# A minibinder for a bacterial DUF433 domain

A tyrosine projects from a helix of the target, a bacterial DUF433 domain-containing protein, and meets the helical face of a 92-residue minibinder. Around it lie a second tyrosine, a leucine and a rim of polar and charged side chains. All structures and changes in binding described here are computed, not measured.

Target sequence: MPDELMTREVERLIAGLGAGIESSPEVCGGEPCVAGTRITVRTLEQYRRQGLTEAQLLDAYPALRATDLVNAWAYVAAHPGEVERLIREDEEA

Starting binder: MSKKERKKLLKEAKKYLKYFNREVKKKGLKSKEYKRIMKFMKIGIKDALKSDTLDIEAFVIRMLEMIKANLNEDEEIVKELLDFFEELLKKL

That tyrosine is Y47. The binder lays its second helix across target Y47 and Q46, runs the following loop past target Y61, and brings its third helix alongside target Q56 and D59. Each step edits the baseline, the best design so far.

## T53->A

The first step, T53->A, improves predicted affinity and becomes the baseline. In the binder's loop, threonine lies against target R38, I39 and Y61. Alanine keeps I39 and Y61 and lets go of R38. A methyl group seems to be enough for this hydrophobic patch, and may fit more easily than a branched, polar side chain.

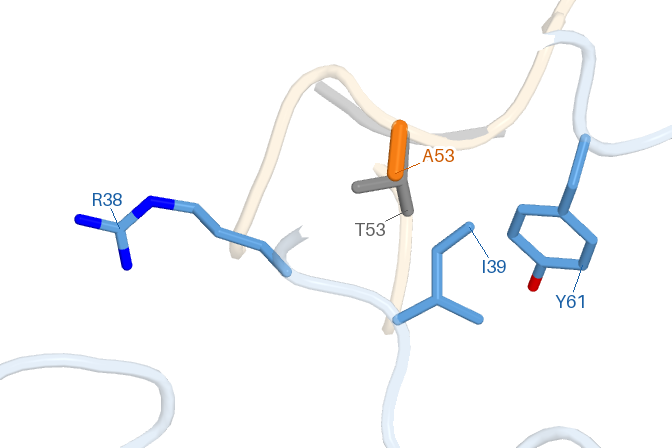
T53->A beside target R38, I39 and Y61, with the old side chain gray, the new one orange and target residues blue. The close-ups each come from a single predicted structure, whose polar contacts are dashed; the description keeps to bonds found in a majority of the models.

## A58->K

With A58->K introduced, computed affinity holds about steady, so the baseline stays. Alanine, on the binder's third helix, only grazes target D59, whereas lysine rests against it and forms a salt bridge. Binder F59 also meets target Y47. Exposed ion pairs often gain little over being solvated, which may be the case here.

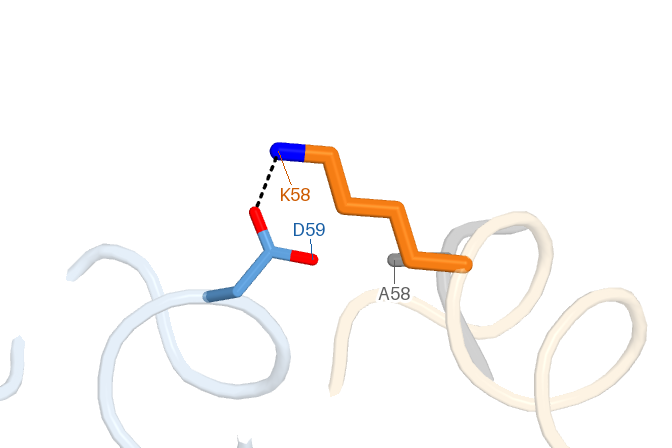
A58->K next to target D59.

## L54->I

For L54->I, binding is expected to fall far below the baseline. Leucine in the binder's loop spans target A60 and Y61, but isoleucine touches only Y61. Branching closer to the backbone probably gives it the wrong shape to cover both. The contact between binder F59 and target Y47 appears again without making up the loss.

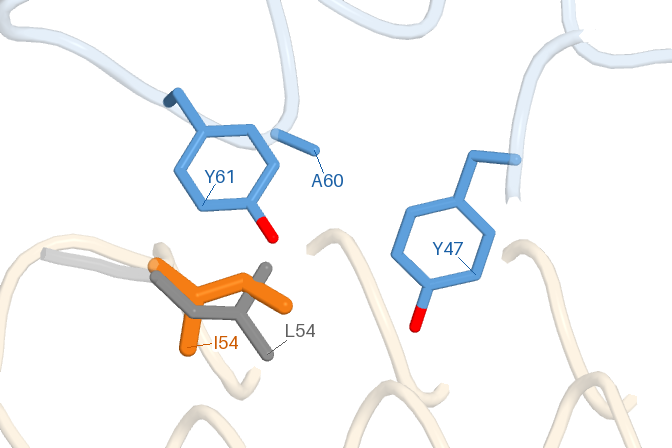
L54->I with target Y47, A60 and Y61.

## S51->N

Following S51->N, the binder is predicted to bind more weakly, and serine stays. Both side chains sit against target R38 from the binder's loop, and binder F59 again reaches target Y47. These contacts do not explain the drop, though the loop may have little room for a larger residue.

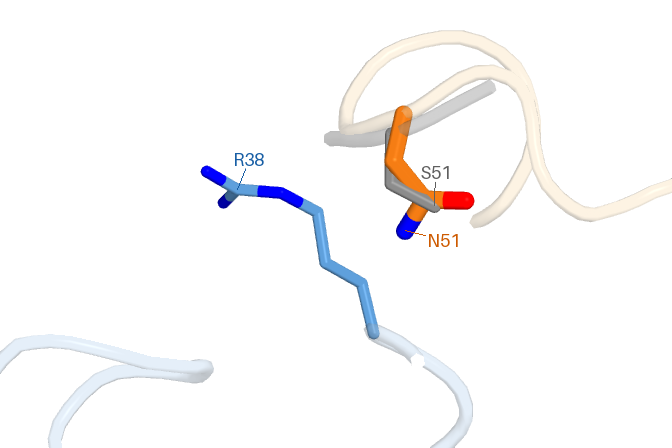
S51->N beside target R38.

## R62->N

R62->N worsens predicted affinity and is set aside. Arginine and asparagine both lean on target Q56 from the binder's third helix. Elsewhere, binder D55 gains contact with target A60, and binder F59 with target Y47. The contacts offer no clear cause, but asparagine is short and a relatively poor helix former.

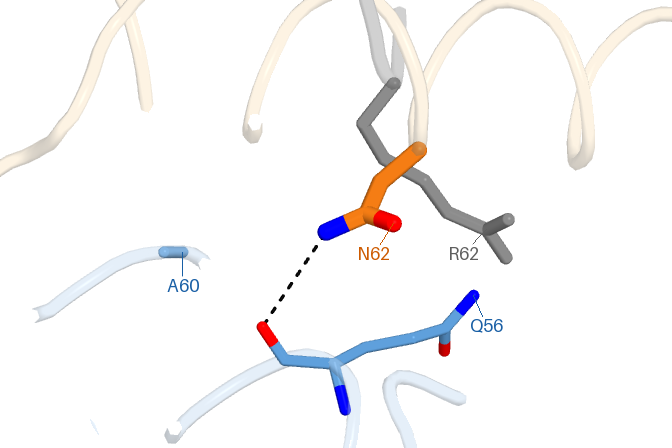
R62->N with target Q56 and A60.

## F40->I

With F40->I in place, modelled affinity rises, and the edit joins A53 in the baseline. Phenylalanine, on the binder's second helix, contacts target Y47 and L52, and its backbone hydrogen-bonds to Y47. Isoleucine lacks that bond and settles against target Q50 and L52, suggesting that a compact aliphatic group fits this corner better. Binder F59 meets target Y47 too, but it also does so in weaker variants, so that alone is unlikely to explain the gain.

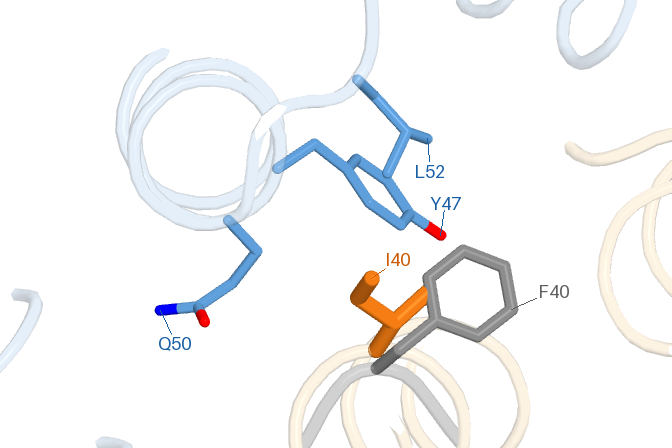
F40->I among target Y47, Q50 and L52.

## K14->R

The K14->R variant is expected to bind about as well as the baseline and is not carried forward. Neither residue makes lasting contact with the target from the binder's first helix, and the positive charge is conserved.

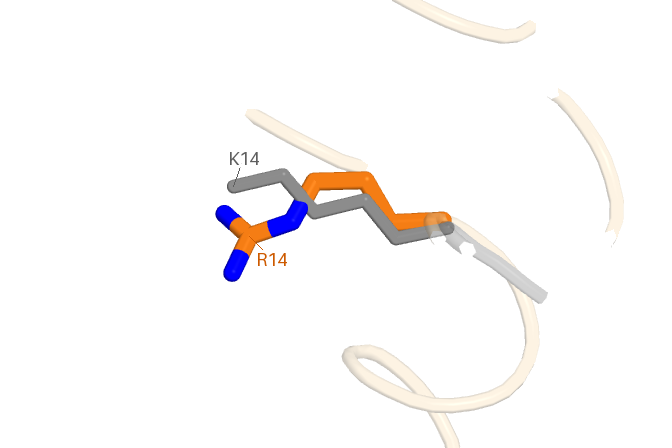
K14->R, with no target residue close enough to be drawn.

## I43->R

After I43->R, predicted binding is far weaker, so isoleucine stays. It lies on the binder's second helix, against target Q46 and Y47. Arginine keeps those contacts and adds a hydrogen bond to target Q46 and a salt bridge to target D90, but brings its charge close to target R42.

The neighbours shift as well. Binder D47 gains a hydrogen bond to target Y47, and binder A58 touches target D59. Meanwhile, binder K39 loses its salt bridge to target E91, binder K46 its hydrogen bond to the target D90 backbone, and binder D47 its packing against target Y61. The new polar bonds apparently cannot pay for putting a charge in a hydrophobic position and disturbing its surroundings.

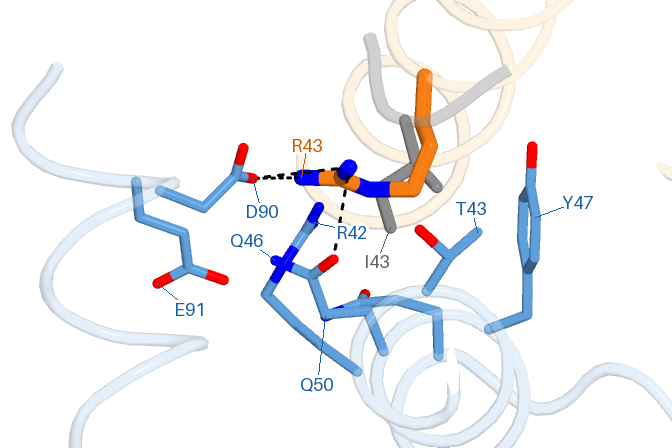
I43->R amid target R42, T43, Q46, Y47, Q50, D90 and E91.

## S51->D

S51->D sharply worsens computed affinity and is dropped. Aspartate might seem a natural partner for target R38, yet it simply rests there, as serine does, without a salt bridge. The contacts leave the loss unexplained. Taken with asparagine, it suggests that this loop position favors a small side chain.

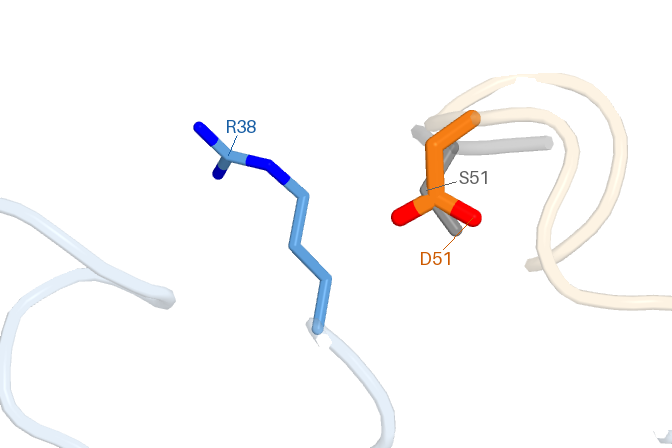
S51->D beside target R38.

## A53->N

With A53->N, predicted affinity falls, and the baseline keeps alanine. Asparagine retains target I39 and Y61 and restores the contact with target R38 that threonine had. Both larger, polar residues fare worse than alanine, so reaching R38 from here seems less useful than a small, nonpolar fit.

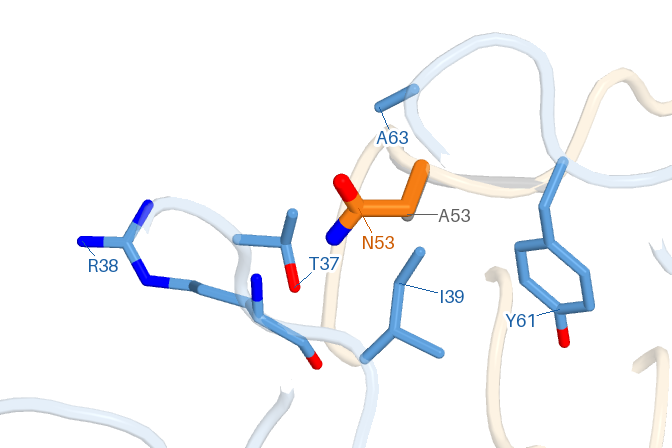
A53->N with target T37, R38, I39, Y61 and A63.

## L54->W

For L54->W, binding is expected to decrease greatly, and leucine remains. The variant cannot be placed reliably on the target, so there are no new contacts to interpret. An indole is plausibly too bulky for the spot leucine fills against target A60 and Y61. As with isoleucine, hydrophobicity alone appears insufficient.

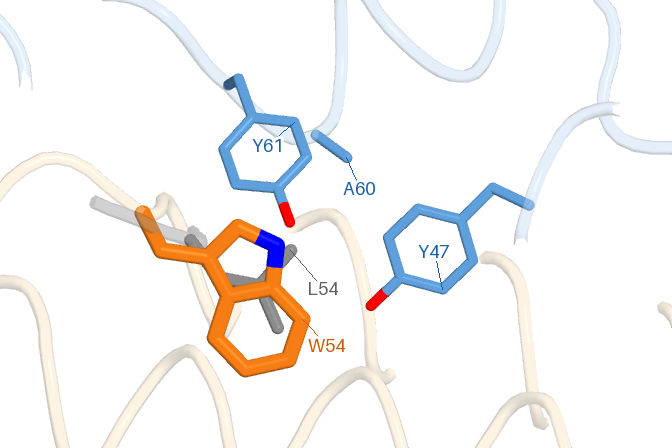
L54->W with target Y47, A60 and Y61.

## I43->S

Following I43->S, the binder is predicted to bind far more weakly, and the edit is discarded. The model yields no dependable binding arrangement. Serine presumably lacks the nonpolar surface that isoleucine lays on target Q46 and Y47. A long charged residue and a small polar one have now both fared badly here.

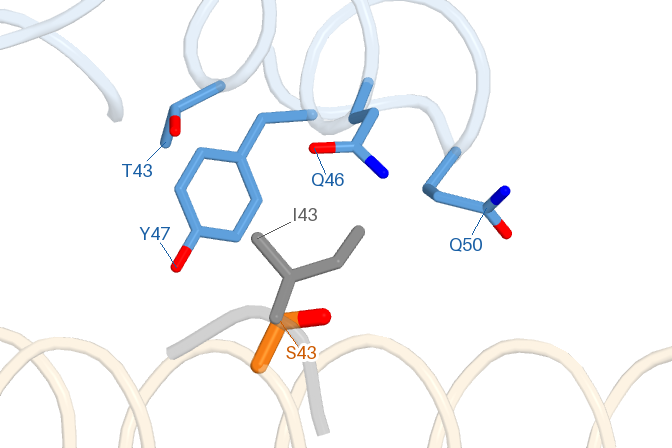
I43->S with target T43, Q46, Y47 and Q50.

## K39->F

K39->F worsens modelled affinity by a wide margin, leaving the baseline unchanged. Lysine, on the binder's second helix, runs along target Q50 and forms a salt bridge with target E91. Phenylalanine touches both but cannot pair with the acid. Replacing a countercharge with a nonpolar ring is the likely cost.

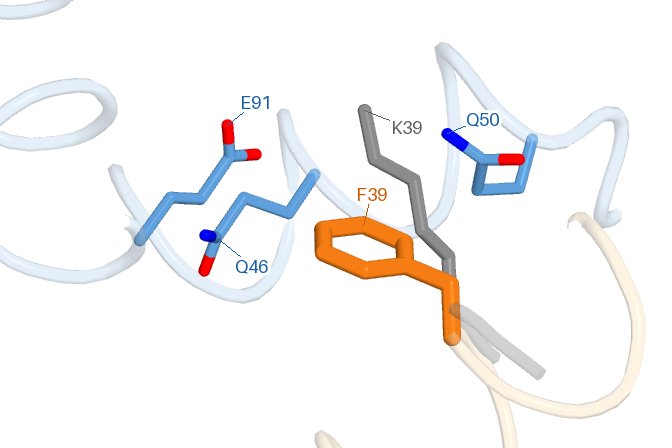
K39->F near target Q46, Q50 and E91.

## R62->Q

With R62->Q introduced, predicted affinity rises, and this variant becomes the baseline. Glutamine keeps arginine's contact with target Q56 and adds hydrogen bonds to the Q56 backbone and to target D59. Binder M66 also comes to rest on target L52. Asparagine offers the same amide without making these bonds, so glutamine's extra methylene probably supplies the necessary reach.

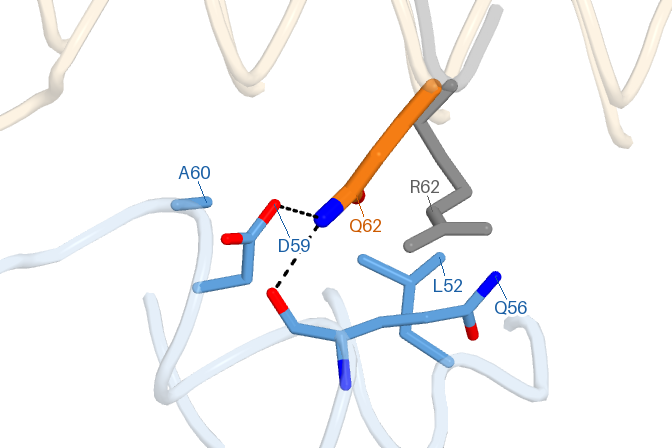
R62->Q with target L52, Q56, D59 and A60.

## G44->L

Binding of the G44->L variant is expected to fall well below the baseline, and glycine stays. On the binder's second helix, glycine just brushes target Y47. With leucine, the position of the binder becomes uncertain. A side chain here would probably crowd the tyrosine and hold the helix away.

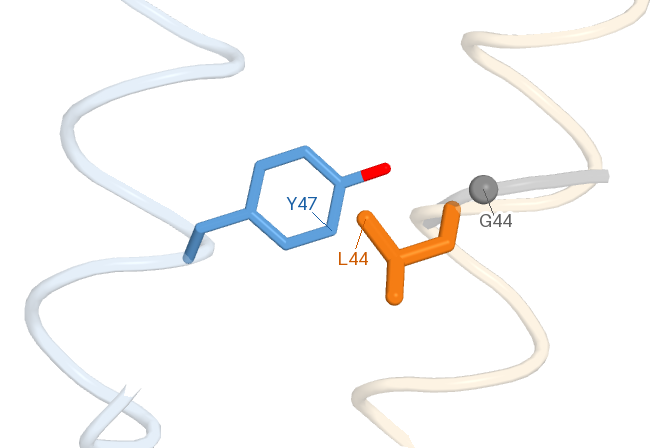
G44->L near target Y47, with the variant laid onto the earlier design's pose.

## G44->M

After G44->M, predicted binding is far weaker, and the baseline stands. Methionine is more flexible than leucine, but it too gives no trustworthy placement. Glycine's light touch on target Y47 likely reflects a close approach with little space to fill.

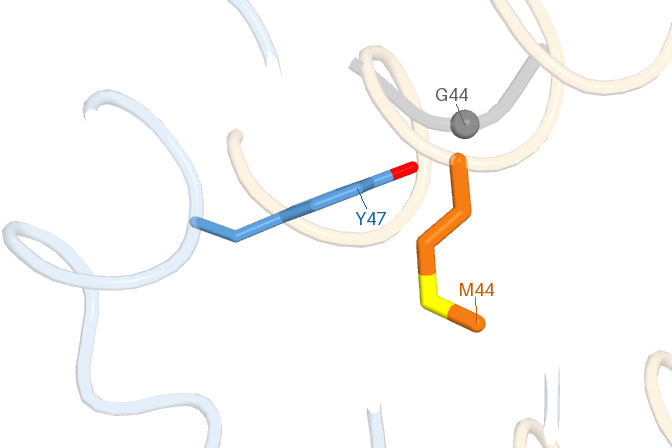
G44->M near target Y47.

## The final design: F40->I/T53->A/R62->Q

The best design carries F40->I/T53->A/R62->Q. It is predicted to bind far better than the starting binder, with a confidently modelled interface.

Final binder: MSKKERKKLLKEAKKYLKYFNREVKKKGLKSKEYKRIMKIMKIGIKDALKSDALDIEAFVIQMLEMIKANLNEDEEIVKELLDFFEELLKKL

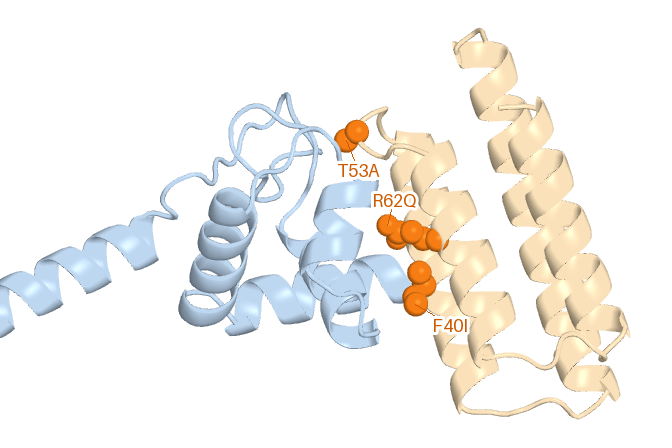
The final complex, with the target pale blue, the binder pale orange and side chains that differ from the start as orange spheres.

## What this target wants

The predictions favor a close hydrophobic fit around target Y47 and L52. Binder I40 and I43 supply aliphatic surface, supported by F59 and M66, while G44 appears to leave room for the tyrosine. Avoid bulk at binder position 44 and charged or small polar residues at 43.

Around target Y61, the modelled preference is for precise shape: alanine at binder position 53, leucine at 54 and serine at 51. Larger polar residues at 51 or 53 fare worse, as do isoleucine and tryptophan at 54. Binder D47 hydrogen-bonds to target Y61, and binder D55 pairs backbone to backbone with target A60, though neither was edited.

At the rim, the predictions favor keeping binder K39 opposite target E91 and placing glutamine at binder position 62, within reach of target Q56 and D59. Binder K46 and K50, also untested, pair with target D90. Extra salt bridges are no guarantee of better predicted binding: one from binder position 58 makes little difference, and one from 43 comes with a large loss.